# Varying a nanobody against a bacterial response regulatory domain

A tryptophan on a β-strand, next to a pair of acidic residues, marks the binding site on this target, a bacterial response regulatory domain-containing protein.

Target sequence: MAGKRVLIIDDDPDLVEAVSMLLETEGMEPLAAYGGIEGLEKARQESPDLIVLDVMMEDKDGFAVAKEVSKDQALRDIPVIMLTAVADHAMDSSYAPHSAIKSLEVDEWFDKPVDPAALVKRIKELVG

Starting nanobody: EVQLVESGGGLVQPGGSLRLSCAASGFPFSKYSMSWVRQAPGKGLEWIGRIFRNGPAEYNPSLKSLVTISRDNSKNTLYLQMNSLRAEDTATYYCARTSVLFDGDTGGFYYGFSYWGQGTTVTVSS

Predicted structure:
């Protein structure tokens, strides 16, 4: 995790700053993008080790960015954590053991508001 | 292409121990989180735990004292160590590649298993 580069794509600058500060204390390098278009460009330029990706962005939403990452041969093995609005997720995992009912597959998600310490802990587990 | 093959199941007496193995192929195993899941006869699926690529694991709290998940990325192999087995641990045990999936109809994320094996049966009986 030392020297790992983490791209945070979120248009909330307070969240980006809080997560970035914690990543630095863990010896990781935060990269920031404040919109979906900028985020996708930076992912291609920087080749980060993990992407944190907000769903709700005005220019290009997080689903569109995640889809492009999943299809890009250079990026598709990079872990993606989605940040999203609250939903009732826990019940669905017990009812879909044999199938992927999806338009998107990612590595983790958090409902907002997100605790930056919990997010950074999961980042450390995924960049490994 | 993706294949997960469990082994090591069988008949064991109460209080006994077993180690299950899962051989993985067809994907870069070392880059993915993996899970163990079980299904007792006539029951639904029960999540046992998830292990991250770098070795930390999370467990179902009700099973944490009985099981240990480990992996050997050099052998593309996932393991489940079970100790102090009880009759209620009789089940088919599956290894699975853990996925976070999005359901476009509900707008929500959930844990799912995109790939899993055929399972190995453990019977705990005297």
């Amino acid at each position: 995790m030392a020297g790992k580069r983490v791209l945070i794509i979120d248009d909330d600058p307070d969240l980006v700053e809080a997560v970035s500060m914690l990543l630095e204390t863990e010896g990781m390098e935060p990269l920031a993008a404040y919109g979906g278009i900028e985020g996708l460009e930076k992912a291609r330029q920087e080749s980060p080790d993990l992407i944190v990706l907000d769903v709700m962005m005005e220019d290009k939403d997080g689903f569109a960015v995640a889809k492009e990452v999943s299809k890009d041969q250079a990026l598709r093995d990079i872990p993606v954590i989605m940040l999203t609005a609250v939903a009732d997720h826990a019940m669905d995992s017990s009812y879909a053991p044999h199938s992927a009912i999806k338009s998107l597959e990612v590595d983790e998600w958090f409902d907002k508001p997100v605790d930056p310490a919990a997010l950074v802990k999961r980042i450390k587990e995924l960049v490994g | 292409e993706v294949q997960l093959v469990e082994s090591g199941g069988g008949l064991v007496q109460p209080g006994g121990s077993l180690r299950l193995s899962c051989a993985a192929s067809g994907f870069p195993f070392s880059k993915y989180s993996m899970s163990w899941v079980r299904q007792a006869p006539g029951k639904g699926l029960e999540w046992i735990g998830r292990i991250f690529r770098n070795g930390p694991a999370e467990y179902n709290p009700s099973l944490k004292s009985l099981v240990t998940i480990s992996r050997d990325n050099s052998k593309n192999t996932l393991y489940l160590q079970m100790n102090s087995l009880r009759a209620e641990d009789t089940a088919t045990y599956y290894c699975a590649r853990t996925s976070v999936l999005f359901d476009g109809d509900t707008g929500g994320f959930y844990y799912g298993f995109s790939y899993w094996g055929q399972g190995t049966t453990v019977t705990v009986s005297s």

Numbering is sequential along each chain and follows no antibody scheme. Every structure here, and every gain, loss or neutral effect, is computed rather than measured.

In the starting model, the binder's CDR3 pairs its backbone with target L104 and V106 and lays side chains against F63 and that tryptophan, W109. CDR2 meets the target helix carrying R122, E125 and L126. Each variant is made from the best design so far and compared with it.

## N54G/Y110H

Predicted affinity rises with N54G/Y110H, and both changes are kept. In CDR2, N54 hydrogen-bonds to the backbone of target K124, whereas glycine, which allows tighter turns, makes a backbone-to-backbone bond with E125. In CDR3, H110 trades tyrosine's faint contact with target W109 for packing against target A100. Binder R53 also gains a bond to the target's D77 backbone, while binder F52 leaves L126. Neither change can be credited alone.

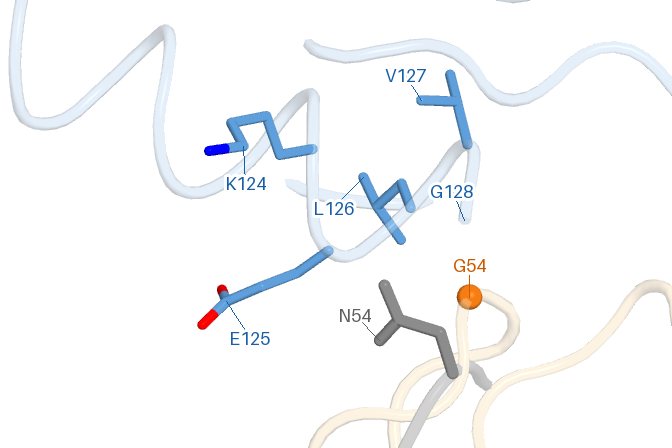
N54G, with the old side chain in gray, the new residue in orange and target K124 to G128 in blue. These views use one predicted model apiece and draw its polar contacts as dashes; only those that persist from model to model count as bonds in the text.

## F52R/L101R

F52R/L101R ranks far worse. Binder F52 lies against target R122 and E125, and binder L101 against K102 and E105. The variant has no reliable pose, so its new contacts are unknown. Each arginine would replace a hydrophobic group near a positive target residue, and either could be responsible.

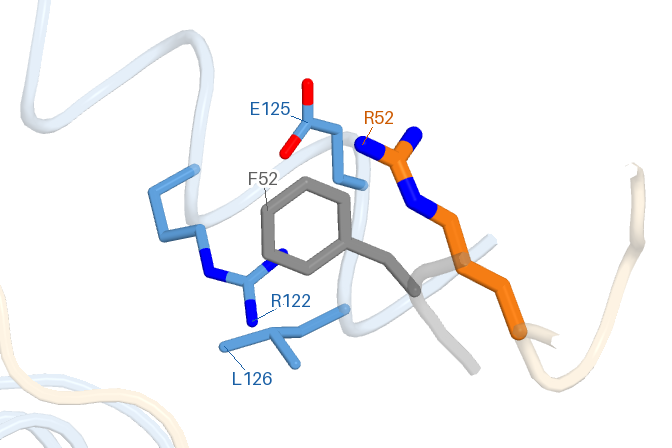
F52R beside target R122, E125 and L126.

## V100L

V100L is predicted to be severely damaging. The binder's valine bonds to target V106 through its backbone and fits against the stretch from V106 to W109. Leucine yields no dependable model of the complex. Backbone pairing holds this position close to the target, probably leaving too little room for a longer side chain.

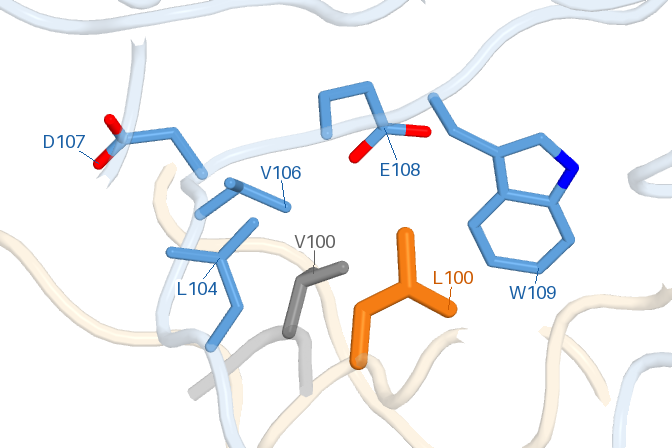
V100L with target L104 and V106 to W109.

## F52T

With F52T, predicted binding is much weaker. The CDR2 phenylalanine offers a broad face to target R122 and E125, whose side chains have nonpolar stems beneath their charged tips. A small, polar threonine probably cannot cover that surface, although the variant's placement is too uncertain to show this.

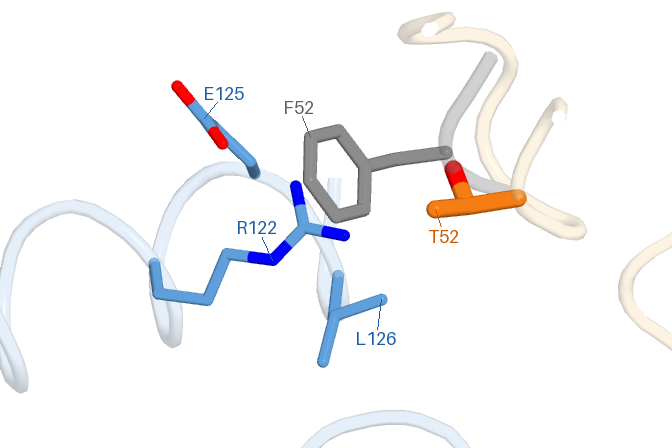
F52T next to target R122, E125 and L126.

## P56A/F102Y

P56A/F102Y leaves predicted affinity about level and is not kept. In CDR3, tyrosine retains the contact with target F63 and adds packing against H98, I101 and L104. In CDR2, alanine gives up most of proline's contact with target E125, and binder G54 loses its bond to that residue. A gain may offset a loss, or both changes may matter little.

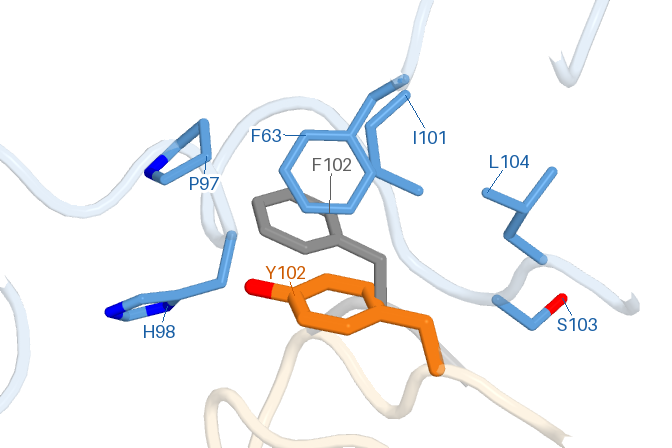
F102Y among target F63, H98, I101 and L104.

## V100A/F102Y

V100A/F102Y is computed to be favorable and becomes the best design so far. Binder A100 keeps the backbone bond to target V106 and the packing against V106, E108 and W109, losing only D107. Binder Y102 again extends its packing from target F63 to I101 and L104. A benefit from alanine would fit the tight space inferred from V100L, but this pair does not isolate it.

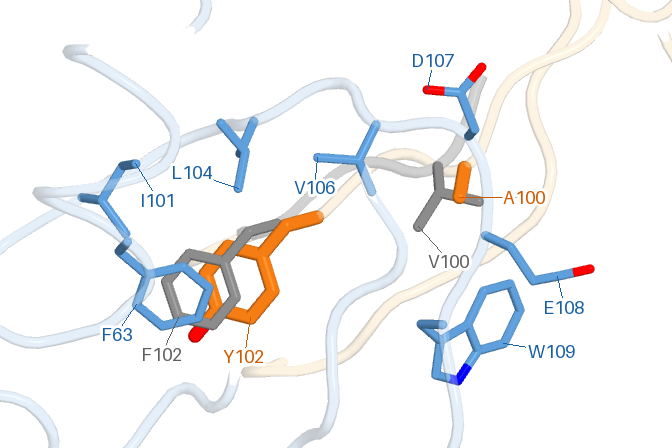
V100A/F102Y with target F63, I101, L104 and V106 to W109.

## Y102M

Predicted affinity falls sharply with Y102M. Methionine still reaches target F63 and L104 but misses I101, and the nanobody shifts. Binder G104 loses its backbone bond to target K102, and binder F109 leaves T84, while new contacts form with target M91. A rigid ring may brace CDR3 in a way that a flexible chain cannot.

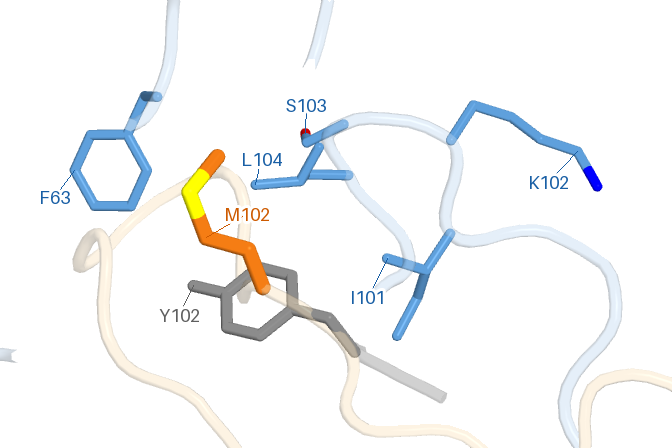
Y102M near target F63 and I101 to L104.

## S33N

S33N ranks better and is carried forward. The CDR1 serine only grazes target L126, and asparagine grazes both L126 and D107. A slightly longer polar group may suit this acidic edge of the site, but such light contacts do not explain the gain.

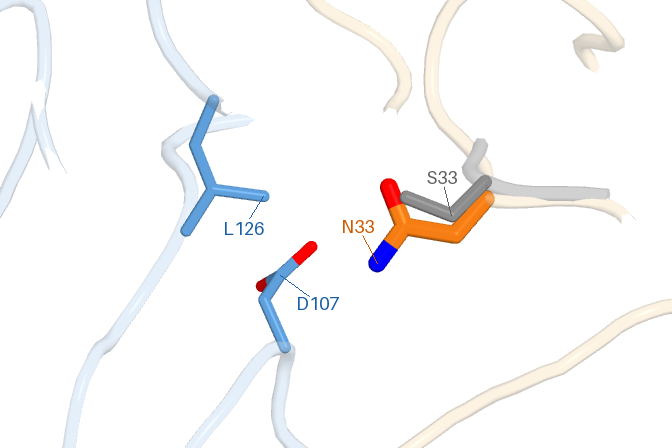
S33N with target D107 and L126.

## G54F/Y102L

G54F/Y102L is computed to be highly unfavorable. Before the changes, binder G54 bonds to the backbone of target E125, and binder Y102 rests against F63, I101 and L104. Afterward, no trustworthy pose emerges. Phenylalanine may strain the CDR2 turn, and leucine, like methionine, removes the ring at binder position 102. These effects cannot be separated here.

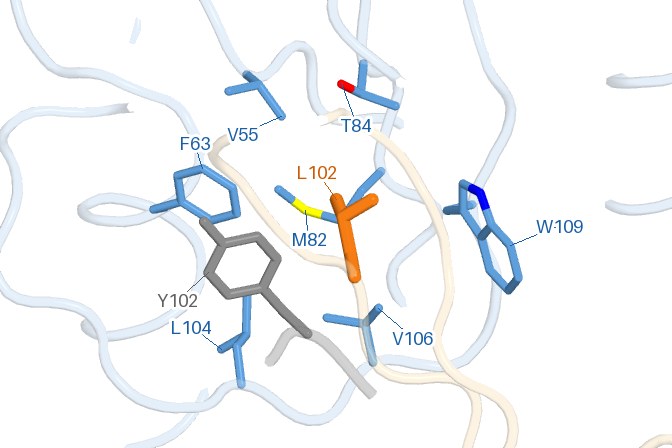
Y102L, laid onto the earlier design's pose, near target F63, M82, L104 and V106.

## S99N/Y102N

Predicted binding is far weaker for S99N/Y102N. Binder S99 hydrogen-bonds to target E105, and the longer asparagine may not reproduce that geometry. At binder position 102, a small amide would face hydrophobic target F63, I101 and L104. Both explanations are inferences, since the variant cannot be placed with confidence.

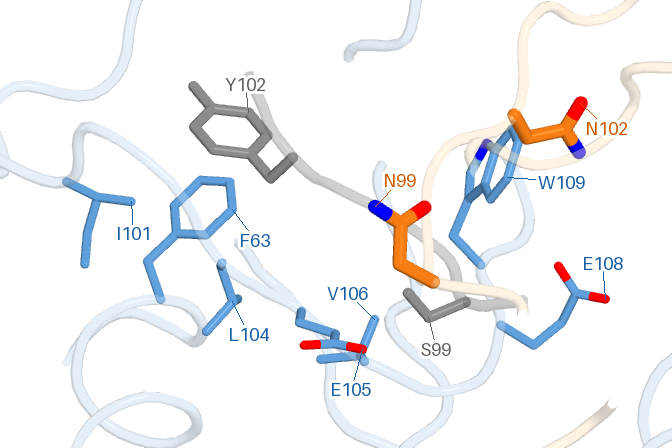
S99N/Y102N, superimposed on the earlier design's pose, with target F63, I101, L104 and E105.

## G112H

G112H is predicted to be advantageous and joins the best design so far. Neither glycine nor histidine makes a lasting target contact from this CDR3 position, and binder R97 loses a salt bridge with target E105. The contacts therefore do not account for the result, though an effect on the loop's shape is possible.

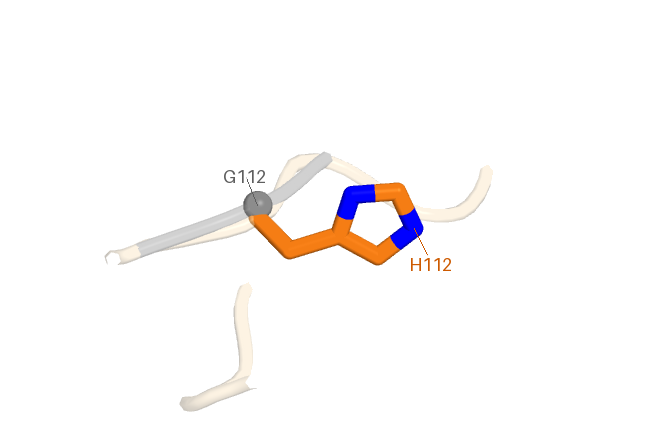
G112H, with no target residue close enough to be drawn.

## Y102F/F109W

Y102F/F109W ranks about the same and is not adopted. Binder F102 holds on to target F63 and L104 but loses I101. The new tryptophan covers target M82, T84, V106 and W109, as binder F109 does, though it no longer meets F63. Both positions appear to accept a different aromatic ring.

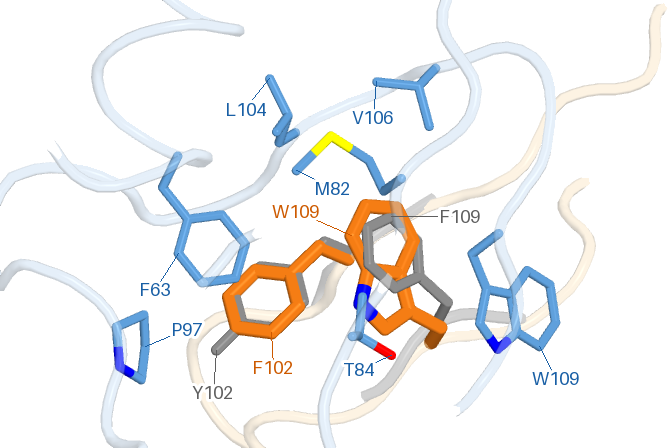
Y102F/F109W among target F63, M82, T84, L104, V106 and W109.

## Y102Q

Y102Q brings a large fall in predicted affinity. Glutamine preserves the backbone bond to target L104 and contact with F63 and L104. As with methionine, however, the contact with target I101 disappears, along with the bond from binder G104 to target K102. Two flexible replacements with similar results suggest that the ring's shape matters.

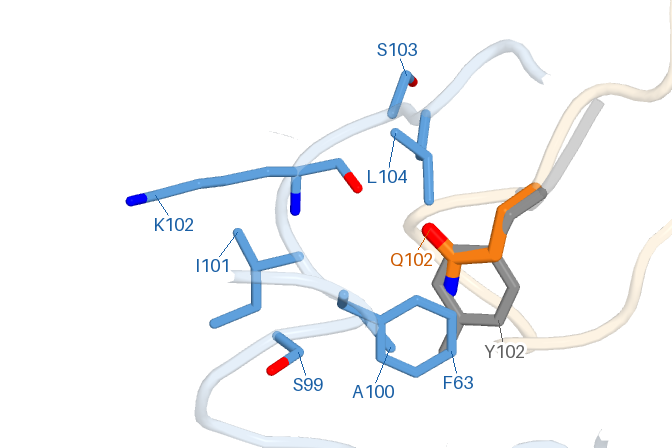
Y102Q beside target F63 and S99 to L104.

## G104E

G104E is predicted to be tolerated, with no clear gain, so glycine stays. The glutamate keeps the backbone bond to target K102 and adds packing against that lysine, without forming a salt bridge. This CDR3 position seems to contribute mainly through its backbone.

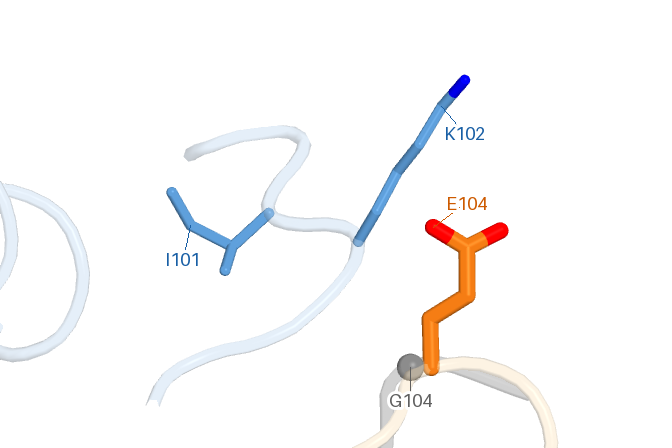
G104E with target I101 and K102.

## Y102F/Y111I

Predicted binding is essentially unchanged by Y102F/Y111I, and the pair is set aside. Here binder F102 matches tyrosine's contacts with target F63, I101 and L104, suggesting that the hydroxyl is dispensable. Binder I111 stays against target W109 but gives up Y111's hydrogen bond and packing with E108. A hydrogen bond seen in a model need not be essential.

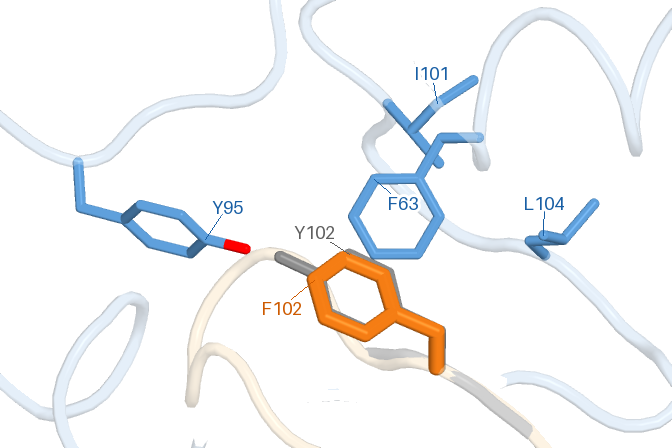
Y102F near target F63, Y95, I101 and L104.

## F52K/F109M

F52K/F109M ranks much worse. Binder K52 leaves target E125 and forms a salt bridge with E108, but sits near the like charge of R122. The pose moves, and binder R50 loses its own bridge to E108. Of the broad target patch beneath binder F109, methionine reaches only W109. Lost aromatic packing and rearranged charges could both contribute.

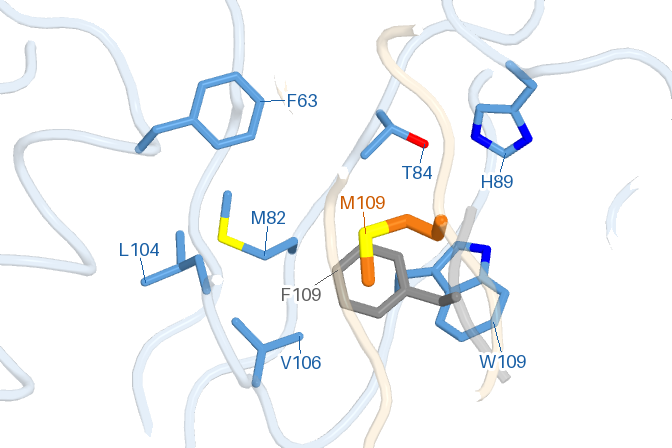
F109M with target F63, M82, T84, V106 and W109.

## N33R/R53G

Predicted affinity drops steeply with N33R/R53G. Binder R53 bonds to the backbone of target D77, lies against P79 and L126, and pairs with D107, while glycine merely brushes the target helix. The new R33 bonds to the target's D107 backbone and bridges to E108, but it approaches positive R122, and binder R50 loses its E108 bridge. An arginine in CDR1 apparently cannot stand in for the one in CDR2.

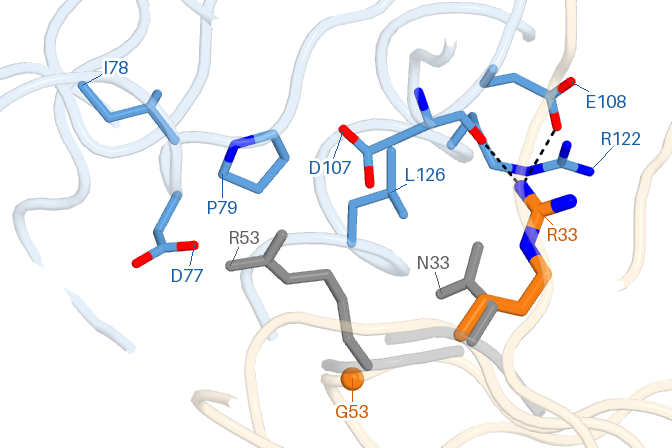
N33R/R53G among target D77, P79, D107, E108, R122 and L126.

## R53Y/H110W

R53Y/H110W is predicted to be very damaging. Tyrosine cannot reproduce the salt bridge from binder R53 to target D107, and tryptophan adds bulk where binder H110 only skims target W109. No reliable pose is available. Losing R53 is a plausible cause, as in the previous variant, but neither pair tests it alone.

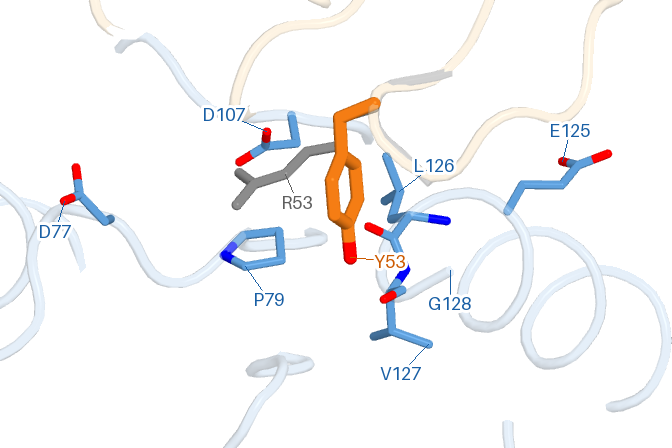
R53Y, laid onto the earlier design's pose, with target D77, P79, D107 and L126.

## S33N/N54G/V100A/F102Y/Y110H/G112H

The best design overall carries these six changes. It ranks far better than the start, and its interface is modelled with confidence.

Final sequence: EVQLVESGGGLVQPGGSLRLSCAASGFPFSKYNMSWVRQAPGKGLEWIGRIFRGGPAEYNPSLKSLVTISRDNSKNTLYLQMNSLRAEDTATYYCARTSALYDGDTGGFHYHFSYWGQGTTVTVSS

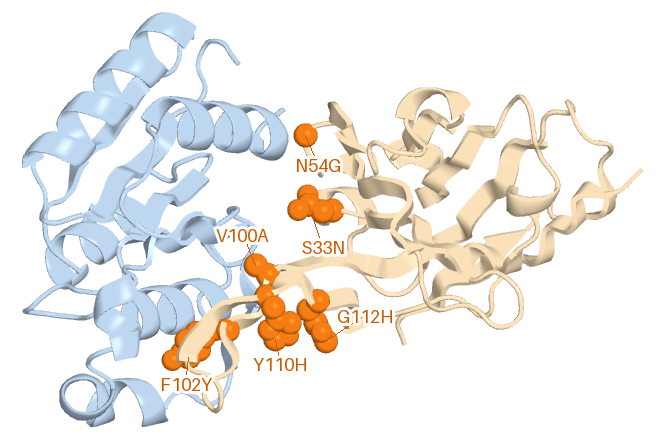
The final complex, with the target in pale blue, the binder in pale orange and side chains that differ from the start as orange spheres.

## What this target wants from a binder

The predictions favor a CDR3 whose backbone at positions 100, 102 and 104 pairs with target V106, L104 and K102. Binder position 100 suits a small side chain such as alanine. Position 102 needs an aromatic ring, tyrosine or phenylalanine, against target F63 and L104. Another ring at binder position 109 covers target M82, T84, V106 and W109, while binder S99 bonds to E105.

In CDR2, the favored arrangement has F52 against target R122 and E125, glycine at 54, and R53 reaching target D77 and D107. Binder R50 and E58 pair with target E108 and R122, though neither is varied here. Asparagine at binder position 33 and histidine at 112 are also favored, for reasons the contacts leave open, and positions 104 and 111 appear to allow some freedom.

The changes to avoid most clearly are leucine at binder position 100, a flexible chain at 102 and threonine in place of the ring at 52. Paired changes also argue, less directly, against removing R53 or the ring at 109, putting bulk at 54, or adding positive charge near target R122.